Mutating a minibinder against a Bacteroidota response regulator

The target, a DNA-binding response regulator from Bacteroidota: MKAIDIIIVDDHKIFRDGINSLLANVPQIKIKAVANDADEALLKIFECEPEIVLLDISLPKLNGMEFIPILKNKFPGIKIIILSMHNNPEYIYKAYKLGAKGYLTKQHTDKDELINAITLVSKGENYFNKIISETIVEQFVAEKDLEAKFHSLGMREKEILKLIIEGYSNKEIADKLFVNIRTVETHKTNMLGKLELKNFIEVVKYVIKYNIFE

The starting binder, a 93-residue minibinder: SRRREHLAEAIERIEEIYEEARREEGVDIRPYIEELVAAFFAGIPAGQKAFRELRKRMTPVERRYLSKVAAALLRFDLDVALDEMRERRRRRR

Predicted starting complex, target first:
Amino acid sequence: MKAIDIIIVDDHKIFRDGINSLLANVPQIKIKAVANDADEALLKIFECEPEIVLLDISLPKLNGMEFIPILKNKFPGIKIIILSMHNNPEYIYKAYKLGAKGYLTKQHTDKDELINAITLVSKGENYFNKIISETIVEQFVAEKDLEAKFHSLGMREKEILKLIIEGYSNKEIADKLFVNIRTVETHKTNMLGKLELKNFIEVVKYVIKYNIFE
Amino acid sequence: SRRREHLAEAIERIEEIYEEARREEGVDIRPYIEELVAAFFAGIPAGQKAFRELRKRMTPVERRYLSKVAAALLRFDLDVALDEMRERRRRRR
């Protein structure tokens, strides 16, 4: 039985020491290195060739979400388990979409859960607890439903929507598109119907939340 | 270009590492640097293989400096990857 080689990427010494202590008597898991930022992580991964990276999202200087796809592209076969103080469903869903194989919260993960997550991910399985998995499914369904509704918008409606999220008034939109203000109002009403939303505050909220125009 | 700027920075850093190794430890790692750099630009897996094989022929001091060279190459690669990601976002806007 070969040990599962891992590295820990987290800028908090107490947390890294805690993981080291928890895994000290677990011979099936070997901590090859620790890193406190992305640059050190890249070097340690390059040198040690670990199977699994325990990755904190909250790294200095680099968005940890941006780091996930970089790691997967540069080191084929590497598996990523997120360790985070954040239990926000949006963070969990984004990590899943970017290719993380597991997501654990620092404040609620004990030794047995950590060992189980590492073991299952090493076998090619995803590790998300039931509540987190249900959140992922709900967010995925909501995102796909909303994408379909936005795809149903006509070209003029999409032009108007873009100007709304940039902060233009109905009059300014009418002037920019060379239409009367009543036409803008009609398109906005039709858009709300197609999106099944009550008002444009909700439209802007969802556009930002799901990066519809990015 | 931004890529050329990142490369120039990496080359400058590698030269600093070479000179530091020579000045502080009296070691000449130039042939190892050249071999690692060539392999790295063939791809990360080739770079990793070269790194492993080179270290077998090196003293602990030489290995420490080679790790610094690897770090410089990986930073270049990271900076390029981040620029490409952000460029892709700009085009989608």

The target's site combines hydrophobic residues (L42, L43, F46, L62, I70, F75) with charged ones (D39, E47, E49, E66, K74), and faces binder helices 2, 3 and 4. All structures and binding effects here are model predictions, not experimental findings. Each candidate carries mutations in the binder and is compared with the baseline, the best design so far.

Binder A71, in helix 4, rests on target L43, while loop residue R93 grazes target E214. How does A71F/R93H alter recognition? Predicted recognition worsens sharply, and no reliable complex emerges. A phenylalanine may be too bulky for the space beside L43.

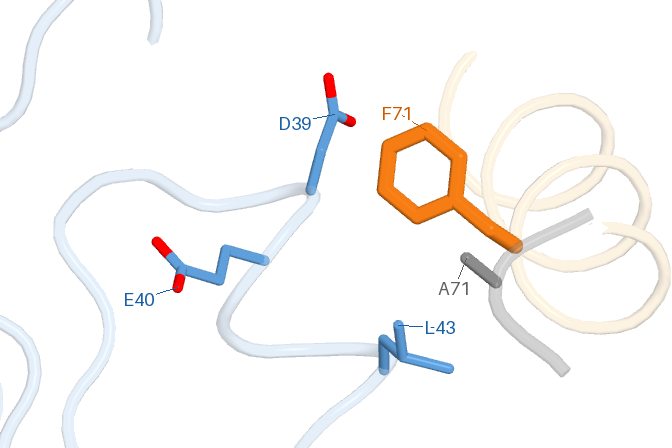
A71F near target D39, E40 and L43, with the old side chain gray, the new one orange and target residues blue. Each close-up shows one of several predicted models, with close polar atoms joined by dashes; the text goes by what most predictions agree on, which may be fewer bonds.

Binder L36, in helix 2, only brushes target F46, and A71 lies against target L43. Is binding enhanced by L36M/A71V? No, predicted binding is diminished. M36 meets F46 and V71 adds target D39, but binder A70 leaves F46 and S67 loses its hydrogen bond to target E47. The branched valine may displace helix 4.

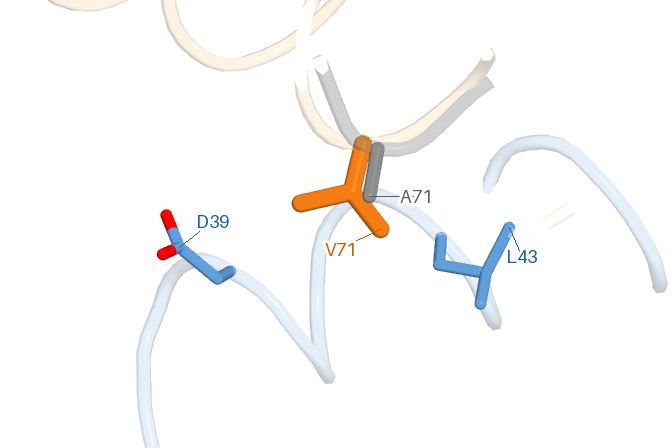
A71V beside target D39 and L43.

Binder I44, in helix 3, touches target F46 and F75, and R93 hardly reaches target E214. If built, would I44T/R93L beat the baseline? Probably not; they are predicted to be even. T44 trades F46 for hydrogen bonds to target K74, and L93 finds target I208. Gains and losses may cancel.

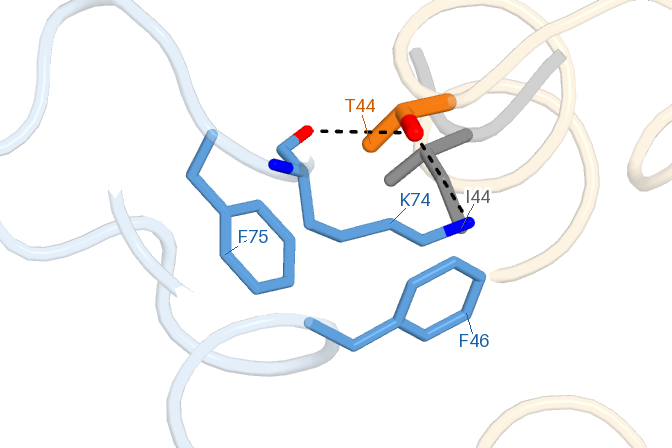
I44T with target F46, K74 and F75.

In helix 3, binder Q48 hydrogen-bonds to the backbone of target F46 and touches F46, E49 and F75, while binder F51 covers target F46 and E47. Would you keep Q48F/F51V or drop it? Drop it; predicted binding suffers badly, with no dependable pose. Phenylalanine cannot make that hydrogen bond, and valine offers less surface, so either could be responsible.

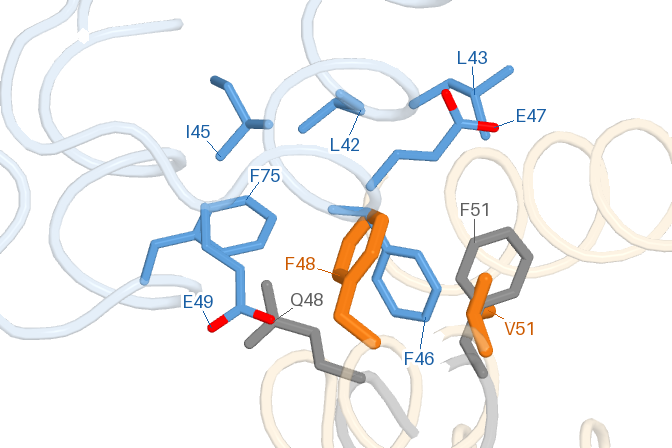
Q48F/F51V overlaid on the baseline pose, near target F46, E47, E49 and F75.

Binder I44 contacts target F46 and F75, and S67, in helix 4, hydrogen-bonds to target E47. Is the binder improved by I44M/S67P? It appears not; predicted binding hardly changes. M44 adds target K74, and P67 exchanges the hydrogen bond for contact with target L43, perhaps an even trade.

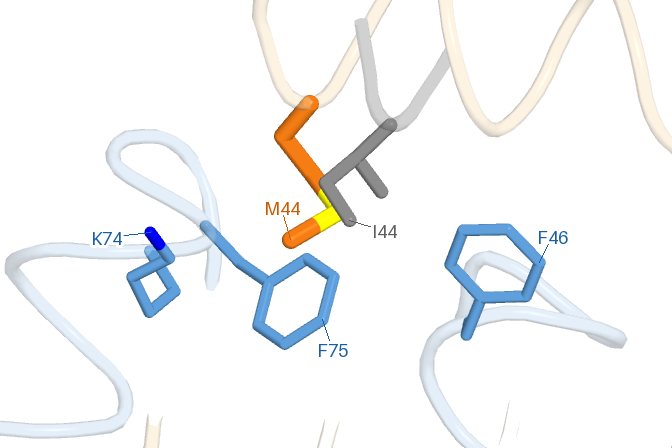
I44M among target F46, K74 and F75.

In helix 4, binder D77 forms a salt bridge with target K74, and R92 leans on target E214. What does D77P/R92E do to recognition? It becomes far worse in the model, which finds no convincing complex. Proline removes the bridge and probably disrupts the helix, while E92 could repel E214.

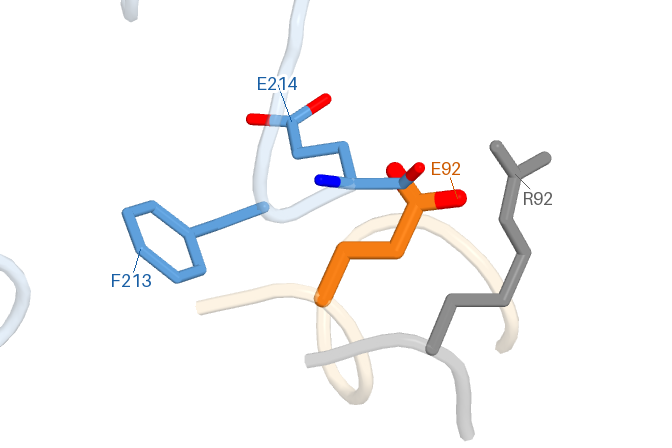
R92E overlaid on the baseline pose, near target F213 and E214.

Binder F51 sits on target F46 and E47, and L82, in helix 4, contacts target L62, E66 and I70. Does F51Y/L82P enhance binding? No, predicted binding is greatly diminished. Y51 adds a hydrogen bond to E47, but P82 makes no lasting contact. Lost hydrophobic packing and a distorted helix are the likelier causes.

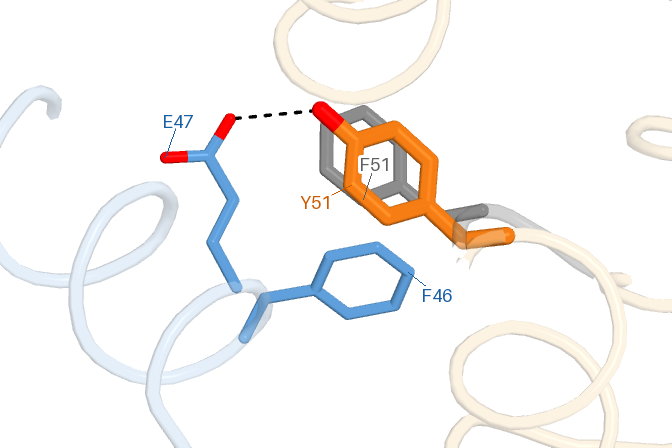
F51Y against target F46 and E47.

Binder Q48 hydrogen-bonds to the backbone of target F46, and R89, in helix 4, pairs with target E66. Would Q48V/R89M outdo the baseline? Probably not; it is predicted to fall far short, without a trustworthy pose. Neither nonpolar replacement can supply the polar interaction it displaces, which may explain the drop.

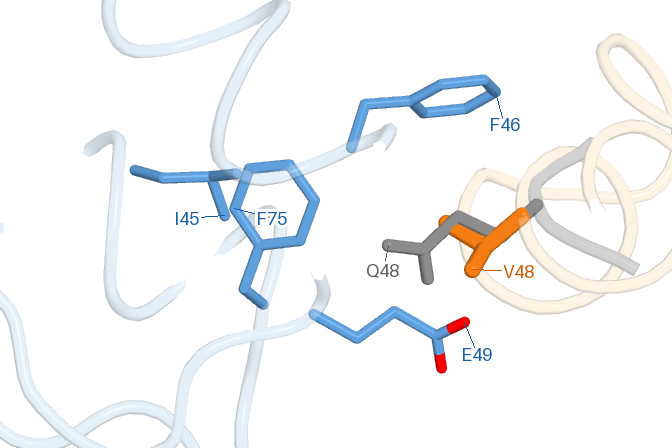
Q48V near target I45, F46, E49 and F75.

Binder G47, in helix 3, scarcely meets target F46, and R92 touches target E214. Is G47A/R92G one to keep or drop? Keep it; predicted binding improves, and this becomes the baseline. A47 settles against F46, although binder I44 leaves that ring and G92 has no stable contact. The added methyl plausibly fills a small gap and steadies the helix, though the two mutations are not tested separately.

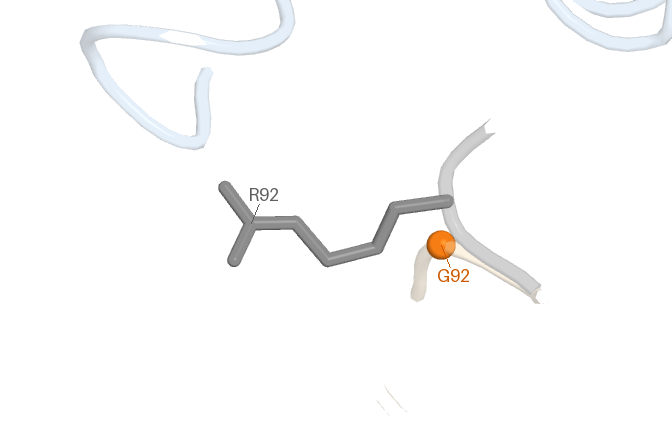
R92G with the previous binder overlaid on the new pose, and no target residue close enough to draw.

Binder I44 now touches target K74 and F75, and A81, in helix 4, rests on target I70. Does I44M/A81D improve the binder? It appears not; predicted binding worsens. M44 swaps K74 for target F46, and D81 forms a salt bridge with K74. Placing a charge against hydrophobic I70 may cost more than the bridge returns.

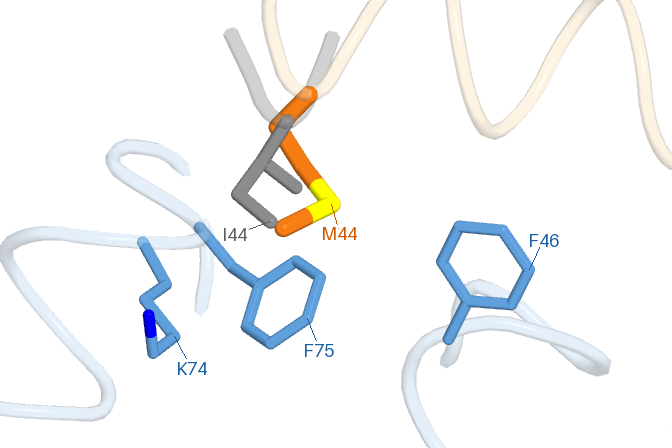
I44M beside target F46, K74 and F75.

Binder R52, in helix 3, forms a salt bridge with target E49, and I44 lies on target K74 and F75. How does I44L/R52M affect recognition? Predicted recognition is much poorer. L44 adds target F46, but M52 merely skims target E47. The missing bridge is the more likely cause.

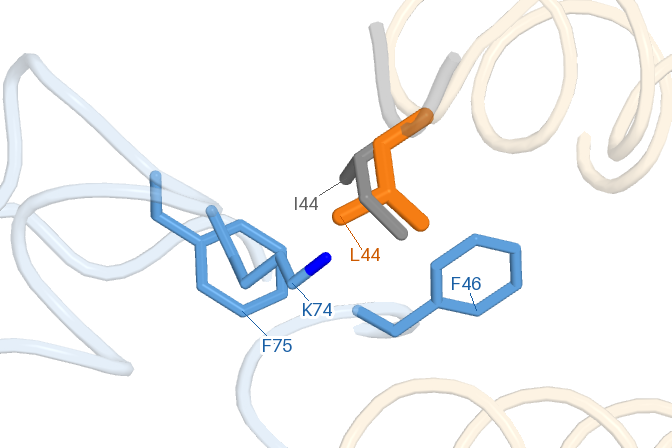
I44L with target F46, K74 and F75.

Binder F51 covers target F46 and E47, while L74, in helix 4, nestles among target L42, L43 and F46. Is binding enhanced by F51M/L74S? No, it is predicted to be far weaker, and no credible complex forms. Losing the aromatic ring and putting a small polar serine in a greasy hollow probably undermines the packing around F46.

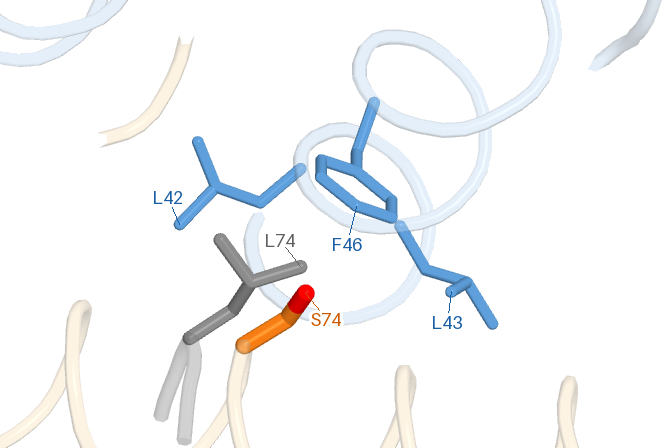
L74S near target L42, L43 and F46.

Binder I44 meets target K74 and F75, and L82 spans target L62, E66 and I70. Assuming I44V/L82I were built, would it beat the baseline? Probably not; it is expected to fall short. V44 holds the same partners, but I82 retains only L62, suggesting that leucine's shape matters here.

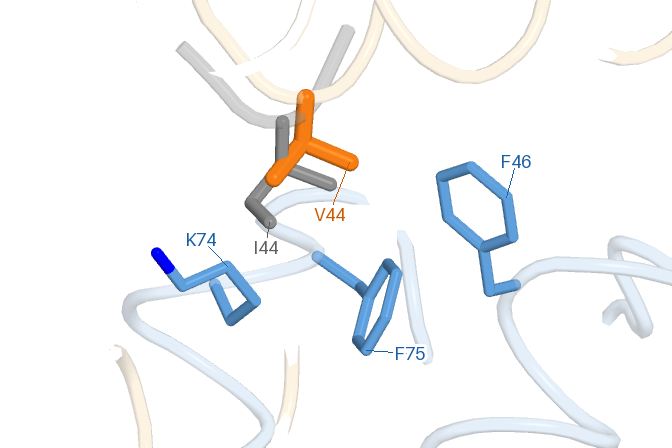
I44V near target F46, K74 and F75.

Binder A47 rests on target F46, and A81 on target I70. Would you keep A47T/A81I or drop it? Drop it; predicted binding suffers heavily. Both contacts persist and I81 adds target K74, but binder L82 loses target E66. Branched side chains may crowd these close approaches.

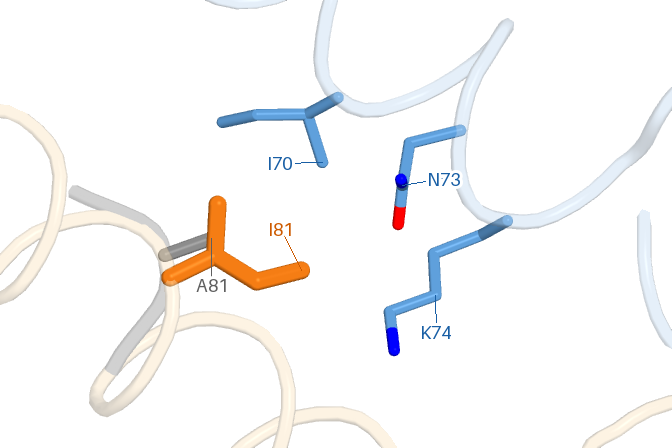
A81I beside target I70, N73 and K74.

Binder A47 touches target F46, and R52 pairs with target E49. Is the binder improved by A47Q/R52Q? It appears not; modelled binding is far worse. Q47 stays on F46 and hydrogen-bonds to target K74, while Q52 bonds to the backbone of target E47. These neutral bonds may be poor substitutes for the salt bridge, and Q47 may be too large.

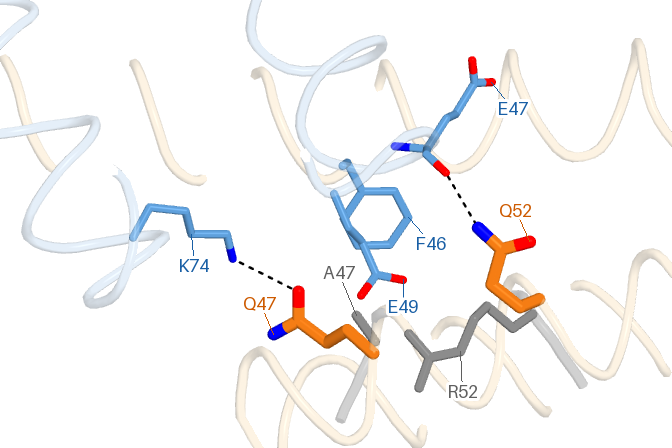
A47Q/R52Q with target F46, E47, E49 and K74.

Binder Q48 and F51 both lie against target F46, with Q48 bonding to its backbone. How does Q48S/F51E change recognition? Predicted recognition deteriorates severely, leaving no reliable pose. Serine is probably too short for that bond, and glutamate brings negative charge close to target E47.

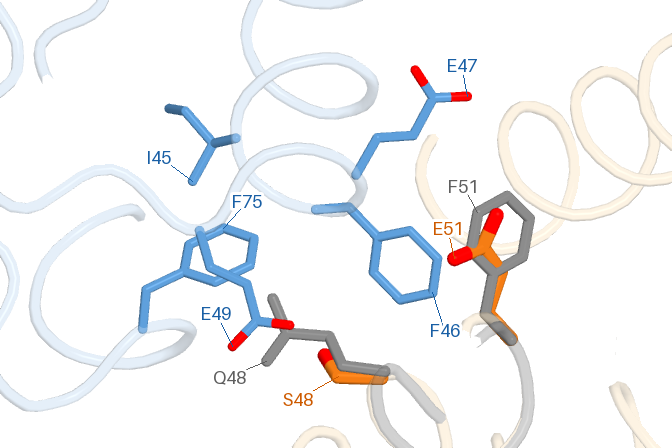
Q48S/F51E overlaid on the baseline pose, near target F46, E47 and E49.

Binder A71 contacts target L43, and L74 contacts target L42, L43 and F46. Does A71K/L74I enhance binding? No, predicted binding is sharply diminished. Both positions keep their partners, but binder A70 loses F46 and L82 loses target E66. The longer lysine or the reshaped I74 may shift helix 4.

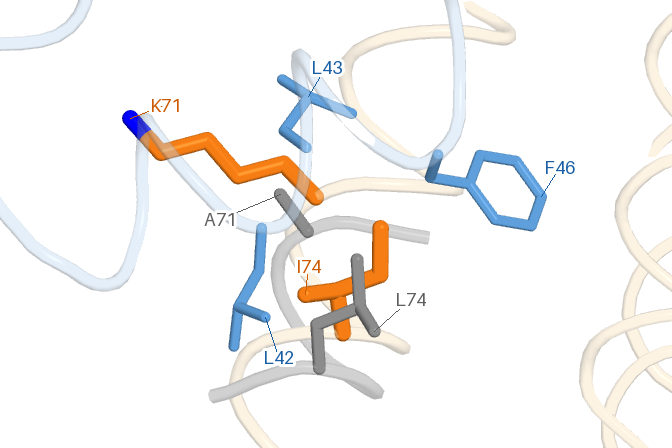
A71K/L74I against target L42, L43 and F46.

Binder L36 has no consistent target contact, and I44 touches target K74 and F75. Would L36F/I44M beat the baseline? Most likely, yes; predicted binding improves, making it the new baseline. F36 reaches target F46, and M44 adds F46 while retaining K74 and F75. Fuller enclosure of that ring probably helps, though I44M gives no gain in its other pairings and cannot be credited alone.

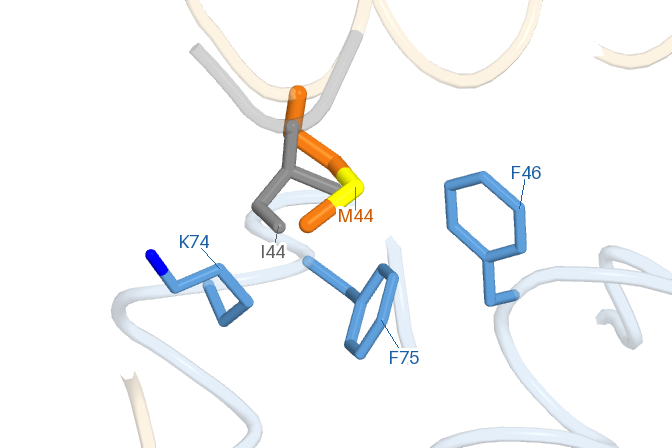
I44M next to target F46, K74 and F75.

The best design overall carries L36F/I44M/G47A/R92G and is predicted to bind better than the starting binder, with a confidently modelled interface.

Its sequence: SRRREHLAEAIERIEEIYEEARREEGVDIRPYIEEFVAAFFAGMPAAQKAFRELRKRMTPVERRYLSKVAAALLRFDLDVALDEMRERRRRGR

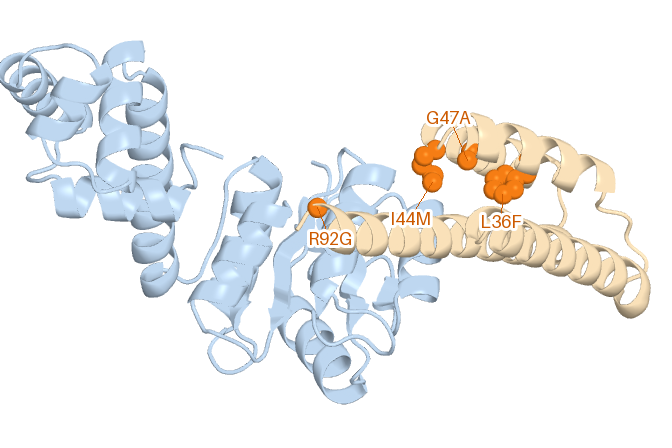
The final complex, with the target pale blue, the binder pale orange and side chains that differ from the start shown as orange spheres.

The predictions favor a binder that surrounds target F46, using an aromatic ring at binder positions 36 and 51, methionine at 44, and a small alanine at 47. Binder Q48 adds a hydrogen bond to the backbone of F46. Along helix 4, they favor leucine at 74 for target L42, L43 and F46, and at 82 for target L62 and I70, with alanines at the close approaches of 71 and 81.

Around this core, the favored design matches charges: binder R52 with target E49, R75 with target D39, D77 with target K74, and R86 and R89 with target E66. The binder's contact from R92 appears dispensable.

Because the mutations come in pairs, individual effects remain inferences. Still, the predictions argue against proline at binder positions 77 and 82, anything larger than alanine at 47, 71 or 81, removing the charge at 52, and replacing Q48, L74 or the ring at 51.